# Substitutions in an antibody Fv against KWG Leptospira

The target was KWG Leptospira, from Moraxella lacunata, possibly a single domain of the protein.

Target sequence: MMKTLIKPLMLALSLLPLSALGCEMPEMSEYDTVSCLVDDLAKVAKNNKWGFAHKNGKQIIPIQYDDVLDFKEGLVGVSQNGKWGYIDKTGKMIIPIQYDFAFNFL

Starting Fv (chains H: and L:, each numbered sequentially; unprefixed residues are the target's): VH: QVQLQESGPGLVKPSQTLSLSCTVSGGSITEDFYFWSWIRQYPGKGLEWIGYIADTGLAFYNPSLKSRITISQHTSENQFSLKLNSVTVADTAVYYCARLSVAGGPQFAFDIWGQGTMVTVSS VL: QSVLTQPPSASGSPGQSVTISCTGTSSDVRLLALVSWYQHHPGKAPKLIISEVSKRPSGVPDRFSGSKSGNTASLTVSGLQAEDEAEYYCSSLAYLLRPVFGGGTKLTVL

This is the structural model for those sequences.
Amino acid sequence: MMKTLIKPLMLALSLLPLSALGCEMPEMSEYDTVSCLVDDLAKVAKNNKWGFAHKNGKQIIPIQYDDVLDFKEGLVGVSQNGKWGYIDKTGKMIIPIQYDFAFNFL
Amino acid sequence: QVQLQESGPGLVKPSQTLSLSCTVSGGSITEDFYFWSWIRQYPGKGLEWIGYIADTGLAFYNPSLKSRITISQHTSENQFSLKLNSVTVADTAVYYCARLSVAGGPQFAFDIWGQGTMVTVSS
Amino acid sequence: QSVLTQPPSASGSPGQSVTISCTGTSSDVRLLALVSWYQHHPGKAPKLIISEVSKRPSGVPDRFSGSKSGNTASLTVSGLQAEDEAEYYCSSLAYLLRPVFGGGTKLTVL
């Protein structure tokens, strides 16, 4: 019953079909959710909060945000309490979290 | 009272690099949540954004110019600069530096501008 | 090519109201969320007159007002005065921190 269902569980954690991604998905069991790597960083989630971790396991951006977008041009959108702002890859605040919408649209 | 002033040559020959500086007085270019910007106006035409550099040193460029521009921060002089490579007559314009406020005051607006400097690209 | 379209000219008589439009070429409603307006007298620095669609910075007369409806932002200058004769530009930063400017409107006071 509890045999290798962990492997299907890993697939079930992804809401995206694995066959469509074609990306490197790191194994970091301490997190509820782990994204594909982009520039050696993955989105990581625990208890419905988000941060970023390096592929070596180091948490670069602490888990603290209600939501995060994808990095674009060295910036990533982050949200807290329904407001959006932007941080760089080191976690420095570039645009403060005070906007009702994300700027991540091209 | 923050003020911006452009400086640099008024005449540049084709194929050369245009170099401009913007001196900030009455405030610091490292003050949080300001982007320091270059904008130009062609003779008898509208405004074009060239690029900006955040207070943290992260730079963003107009995609149409990206291969030719560098914007740099010079914090010890309280200045930021524009280099535009391989200029042609099409780069003849008035060049403005401007402060973009991303928070605090007028959000996402160029709230302080320099007087502009005319740059002519000619043989 | 500008994603913000302005009429090339507008005119009005002293004391009247003039409205200058700024229309997005995209149906993305976020394009107009952070519209700003600039007044530019030739030979001088451009001046911010409206930010965030409708907010006036300190020192801008209340006869300048901004609004938006659908895919169009508008600048209205009421009580038109001779010094209002200038070029007016709309701008937006809604596209991934990439500011764009409208083509500008030359306002003539008759």
């Amino acid at each position: 019953m509890m045999k290798t269902l962990i492997k299907p569980l890993m697939l079930a954690l992804s809401l995206l079909p694995l066959s469509a991604l074609g990306c490197e998905m790191p194994e970091m069991s301490e997190y509820d959710t782990v994204s594909c790597l982009v520039d050696d960083l993955a989105k990581v989630a625990k208890n419905n909060k988000w941060g970023f971790a390096h592929k070596n396991g180091k948490q670069i951006i602490p888990i603290q945000y209600d939501d995060v977008l994808d990095f674009k041009e060295g910036l990533v959108g982050v949200s807290q309490n329904g407001k959006w702002g932007y941080i760089d890859k080191t976690g420095k605040m570039i645009i403060p979290i005070q906007y009702d919408f994300a700027f991540n649209f091209l | 009272q923050v003020q911006l002033q452009e400086s640099g040559p008024g005449l540049v020959k084709p194929s050369q690099t245009l170099s401009l500086s913007c001196t900030v007085s009455g405030g610091s270019i490292t003050e949080d949540f300001y982007f320091w910007s270059w904008i130009r106006q062609y003779p008898g035409k509208g405004l074009e954004w060239i690029g900006y550099i955040a207070d943290t040193g992260l730079a963003f460029y107009n995609p149409s110019l990206k291969s030719r521009i560098t914007i740099s921060q010079h914090t010890s002089e309280n200045q930021f600069s524009l280099k535009l490579n391989s200029v042609t007559v099409a780069d003849t314009a008035v060049y403005y530096c401007a402060r973009l406020s991303v928070a605090g005051g007028p959000q996402f607006a160029f709230d302080i501008w320099g007087q502009g400097t005319m740059v002519t690209v000619s043989s | 090519q500008s994603v913000l379209t302005q009429p090339p000219s507008a005119s009005g008589s002293p004391g009247q109201s003039v409205t200058i439009s700024c229309t997005g070429t995209s149906s993305d409603v976020r394009l107009l969320a952070l519209v700003s307006w600039y007044q530019h007298h030739p030979g001088k620095a451009p001046k911010l007159i409206i930010s965030e669609v409708s907010k006036r910075p300190s020192g801008v007369p209340d006869r300048f007002s901004g609004s938006k409806s659908g895919n169009t932002a508008s600048l209205t200058v009421s009580g038109l005065q001779a010094e209002d004769e200038a070029e007016y530009y709309c701008s937006s930063l809604a596209y991934l921190l990439r500011p764009v400017f409208g083509g500008g409107t030359k306002l003539t006071v008759l």

All structures and binding outcomes here were computed, not measured.

## L:L34I

L:L34, in CDR-L1, packed against target F101 and F103. No effect on affinity was expected from the switch to isoleucine. The new side chain met both rings, and H:F35 picked up I95, so either aliphatic shape seemed acceptable. The starting design remained the incumbent.

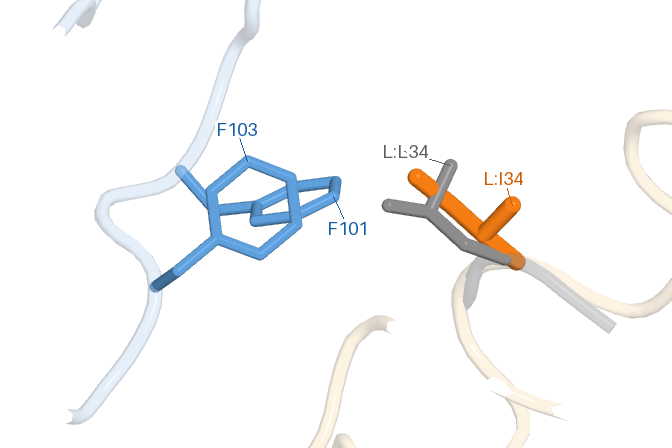
L:L34I beside F101 and F103, with the old side chain gray, the new one orange and target residues blue. Throughout, dashed lines are the polar contacts of just the one model drawn; the discussion ignores those that don't recur across predictions.

## H:A103G

H:A103, in CDR-H3, rested on P96. With H:A103G, predicted affinity rose, and this variant became the incumbent. Glycine only grazed P96, Q98 and Y99, but contacts appeared elsewhere: H:F35 with I95, L:L93 with F103, and L:L97 with Y86. Removing the methyl group may have let the loop settle and its neighbors fit more closely.

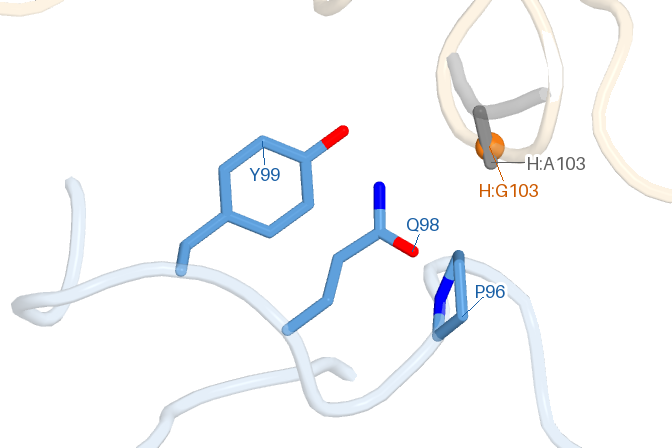
H:A103G with target P96, Q98 and Y99.

## L:Y95I

L:Y95, in CDR-L3, hydrogen-bonded to K72. As far as predicted binding went, L:Y95I was neutral, and the incumbent stayed. Isoleucine lacked that bond and merely brushed N104, suggesting that the bond had contributed little.

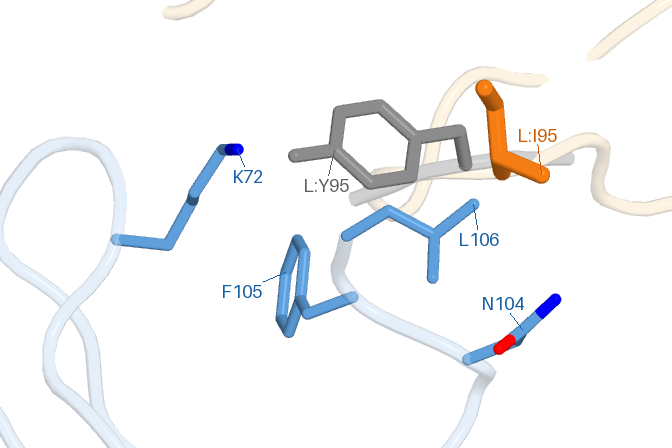
L:Y95I with target K72, N104, F105 and L106.

## H:F35W and L:L34I

H:F35, in CDR-H1, lay against I94 and I95, while L:L34 now contacted Y99 and F103. Following the two substitutions, modelled binding was reduced, and both were dropped.

Tryptophan kept both contacts, but isoleucine retained only F103. L:L93 lost F103 and L:L97 lost Y86 and I95, although L:Y95 gained N104 and L:R98 gained L106. The bulkier indole may have displaced neighboring loops, but it was never tested alone, and L:L34I had been neutral only in an earlier background.

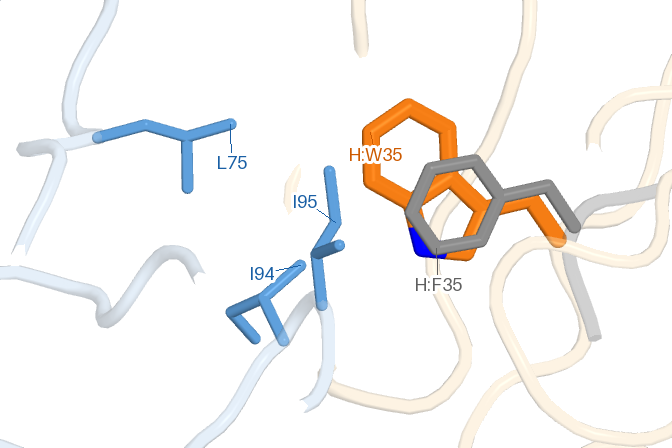
H:F35W with target L75, I94 and I95.

## L:L93I

L:L93, in CDR-L3, packed against F103. The predicted effect of isoleucine on affinity was beneficial, and the substitution joined the incumbent. Its partner was still F103, so the contacts alone did not explain the gain. Branching at the beta carbon may have fitted the ring better or steadied the loop.

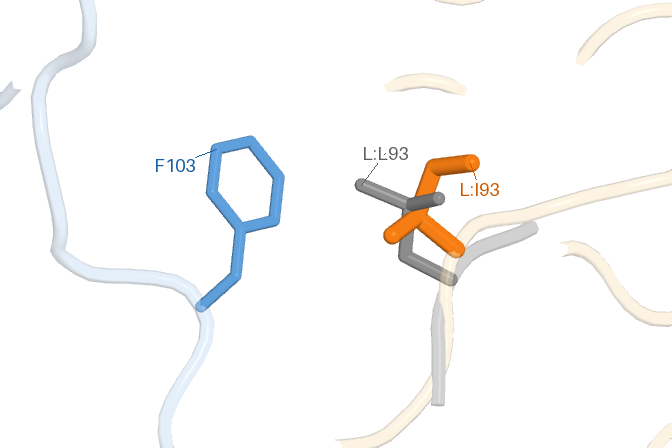
L:L93I with target F103.

## L:R30F

L:R30, in CDR-L1, lay against F101 and F105. With L:R30F, computed affinity fell, and the variant was discarded. Phenylalanine found no lasting partner, and both L:D28 and L:L31 lost F105. Arginine's long, flexible side chain, able to lay its charged end against an aromatic face, probably suited these rings better than another ring did.

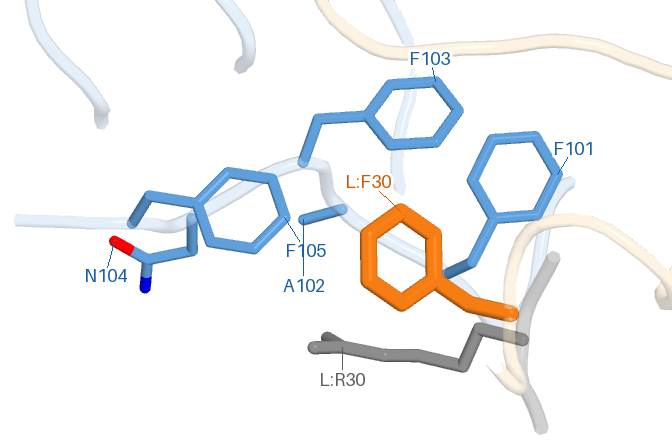
L:R30F with target residues F101 through F105.

## H:F35M

H:F35 contacted I94 and I95 in the incumbent. For binding to the target, H:F35M was predicted to be neutral, and it was not retained. Methionine kept I95 but gave up I94. Together with the tryptophan variant, this suggested that a moderately sized hydrophobic group sufficed, whether aromatic or not.

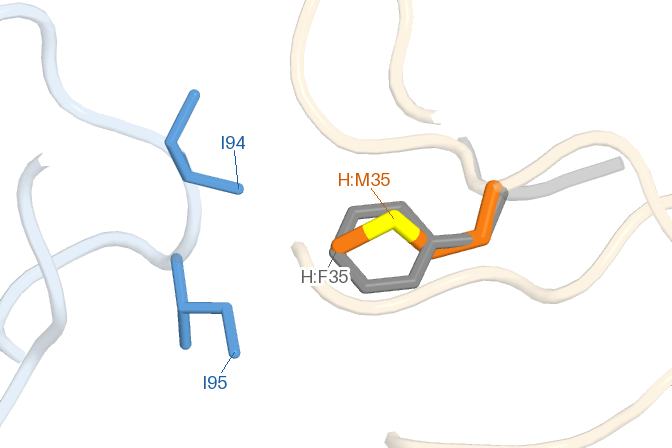
H:F35M with target I94 and I95.

## L:I93L and L:Y95D

L:I93 packed against F103. L:Y95 now lay along N104, F105 and L106, with a backbone-to-backbone hydrogen bond to F105. Following these substitutions, predicted binding was reduced, so the incumbent stood.

Leucine still reached F103, but aspartate made no persistent contact. In CDR-L1, L:D28 and L:L31 lost F105, and L:R30 lost F101. Undoing the earlier gain at L:93 was a plausible cause, though this variant could not separate the two changes.

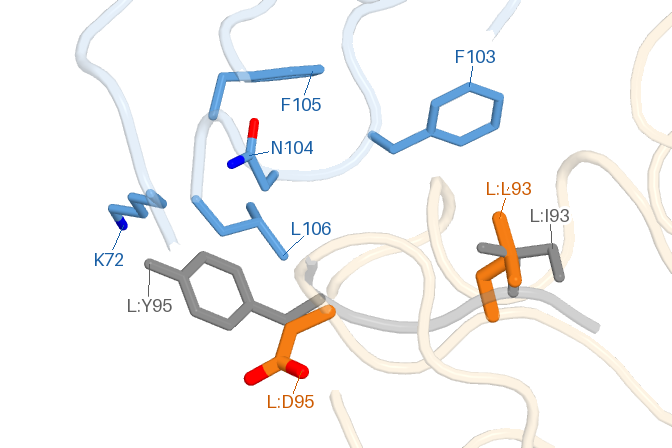
L:Y95D and L:I93L with target K72 and F103 through L106.

## H:F60Q and L:D28E

H:F60, in CDR-H2, packed against L75, and L:D28, in CDR-L1, against F105. The pair's expected effect on affinity was detrimental, and neither was kept. Glutamine scarcely reached L75, glutamate had no stable partner, and L:L31 lost F105. A polar amide may have covered leucine poorly, or the longer acid may have unsettled CDR-L1; neither was tested separately.

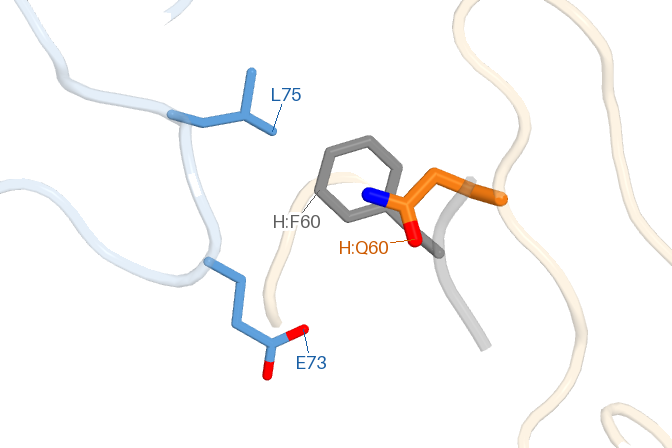
H:F60Q with target E73 and L75.

## H:G103A and L:V53G

H:G103 now made a backbone hydrogen bond to Q98, whereas L:V53, in CDR-L2, had no consistent target contact. With both substitutions, predicted affinity fell steeply, and the variant was rejected.

Alanine returned to P96 in place of the Q98 bond, and L:G53 also stayed clear of the target. The loss agreed with the earlier preference for glycine at H:103, but removing valine could also have weakened the support for nearby loops. Their shares remained unknown.

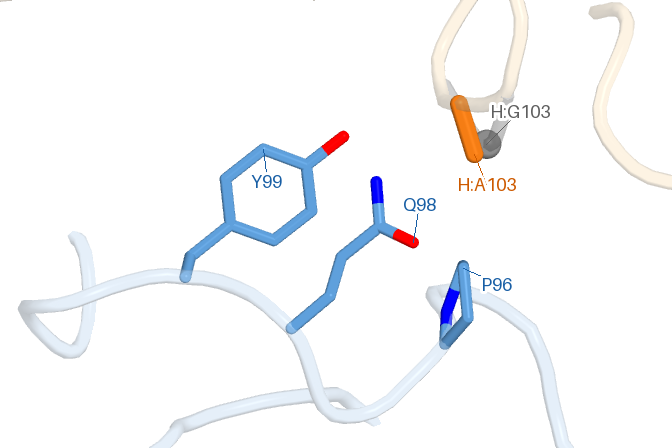
H:G103A with target P96, Q98 and Y99.

## L:R30V

L:R30 still spanned F101 and F105. As far as modelled binding went, L:R30V was detrimental, and arginine stayed. Valine held no steady contact. L:D28 and L:L31 lost F105 and L:A33 lost F101, while L:L31 shifted to F101 and F103, and L:L96 gained F105. Since both hydrophobic replacements fared worse, arginine's reach or charge probably helped position this loop.

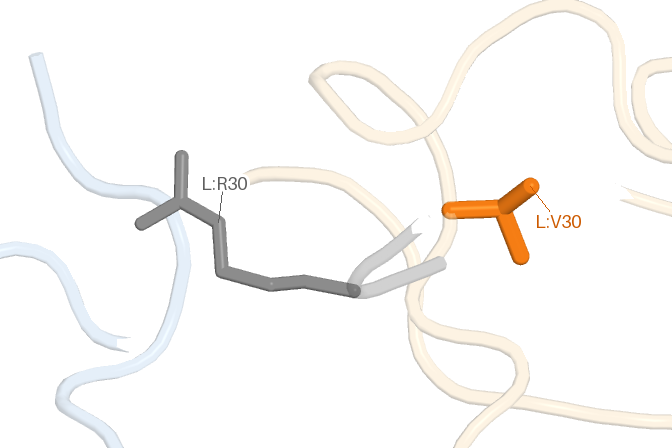
L:R30V, with the old binder laid onto the new pose and no target residue near enough to be drawn.

## L:Y95D

L:Y95 ran along N104, F105 and L106, hydrogen-bonding to F105 through the backbone. Following L:Y95D alone, predicted binding was essentially unaltered, as was the incumbent. Aspartate only skimmed F103, F105 and L106, so tyrosine's contacts appeared dispensable. This pointed to L:I93L, alone or in combination, as the source of the earlier pair's loss.

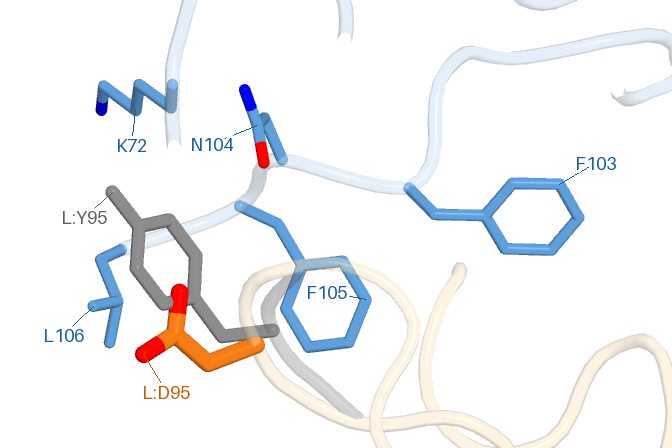
L:Y95D with target K72 and F103 through L106.

## L:S26T

L:S26, in CDR-L1, made only glancing contact with L106. No effect on affinity was expected from threonine, which was not adopted. It touched L106 just as lightly, and L:L31 lost F105 without evident cost. This peripheral position apparently had room for an extra methyl group but no use for it.

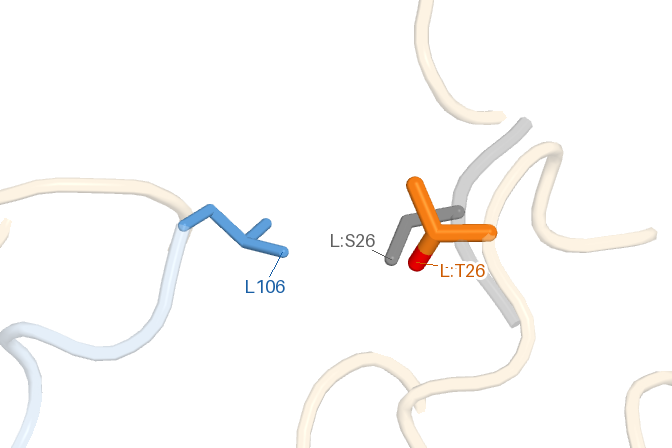
L:S26T with target L106.

## L:Y95P

The incumbent's L:Y95 still contacted N104, F105 and L106, with its backbone bond to F105. With L:Y95P, computed affinity stayed about where it was, and tyrosine was retained. Proline, which has no backbone NH to donate, only brushed F103, N104 and F105, and L:L96 lost K72. Tolerance of isoleucine, aspartate and proline implied that this position contributed little.

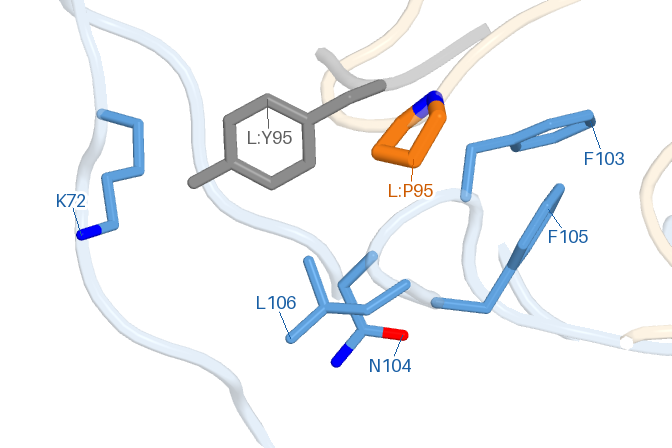
L:Y95P with target K72 and F103 through L106.

## H:D55S and L:L96G

H:D55, in CDR-H2, had no regular target partner. L:L96, in CDR-L3, packed against K72 and shared a backbone-to-backbone hydrogen bond with F103. For binding to the target, the pair was predicted to be beneficial, and it was carried forward.

Serine likewise made no lasting contact, and glycine only grazed F103, so the contacts did not account for the improvement. Removing a charge near a hydrophobic patch or freeing CDR-L3 might have helped, but neither substitution could be credited individually.

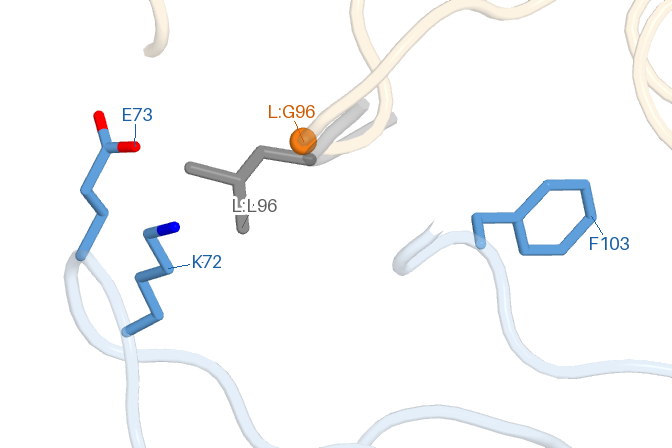
L:L96G with target K72, E73 and F103.

## The final design

The best design carried H:D55S, H:A103G, L:L93I and L:L96G. Its predicted binding was far better than the start's, and its interface was modelled with confidence.

Final Fv: VH: QVQLQESGPGLVKPSQTLSLSCTVSGGSITEDFYFWSWIRQYPGKGLEWIGYIASTGLAFYNPSLKSRITISQHTSENQFSLKLNSVTVADTAVYYCARLSVGGGPQFAFDIWGQGTMVTVSS VL: QSVLTQPPSASGSPGQSVTISCTGTSSDVRLLALVSWYQHHPGKAPKLIISEVSKRPSGVPDRFSGSKSGNTASLTVSGLQAEDEAEYYCSSIAYGLRPVFGGGTKLTVL

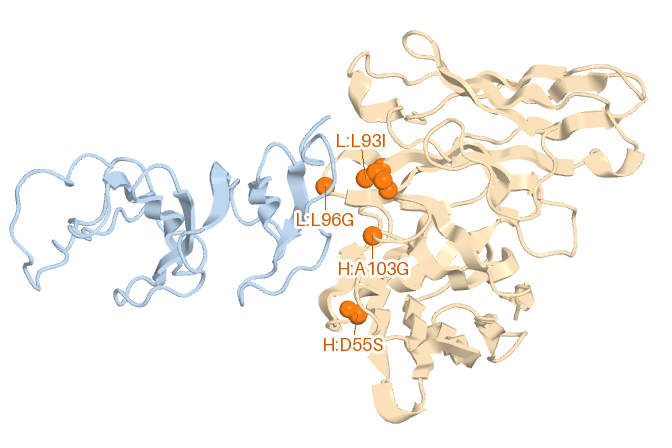
The final complex, with the target pale blue, the binder pale orange and side chains that differ from the start as orange spheres.

## What the predictions favored against this target

The predictions favored broad nonpolar coverage of a site made mostly of loops. On the heavy chain, H:F33 covered M93 through P96, H:F35 met I94 and I95, and H:L58 and H:F60 covered L75. H:V102 and H:F108 also packed against I95, while Y99 received a backbone hydrogen bond from H:V102 and contacts from H:Q107 and H:F108. Of these positions, only H:35 was varied alone, and it accepted methionine as well as phenylalanine.

Target F103 was surrounded by H:F108 and the aliphatic L:L34, L:I93 and L:L97, the last also reaching Y86 and I95. F101 and F105 were held by CDR-L1, notably L:R30. Salt bridges from H:D32 to K92 and from L:R98 to E73 completed the interface, although their value was untested.

The clearest predicted preferences were glycine at H:103, isoleucine over leucine at L:93, and arginine at L:30. H:S55 and L:G96 were favored as a pair, while L:95 and L:26 tolerated the replacements tried. The models argued against phenylalanine or valine at L:30 and, on the weaker evidence of paired substitutions, against H:F35W, H:F60Q, L:D28E and L:V53G. Overall, they favored side chains that let the loops fit together on the target over those that simply added bulk or hydrophobicity.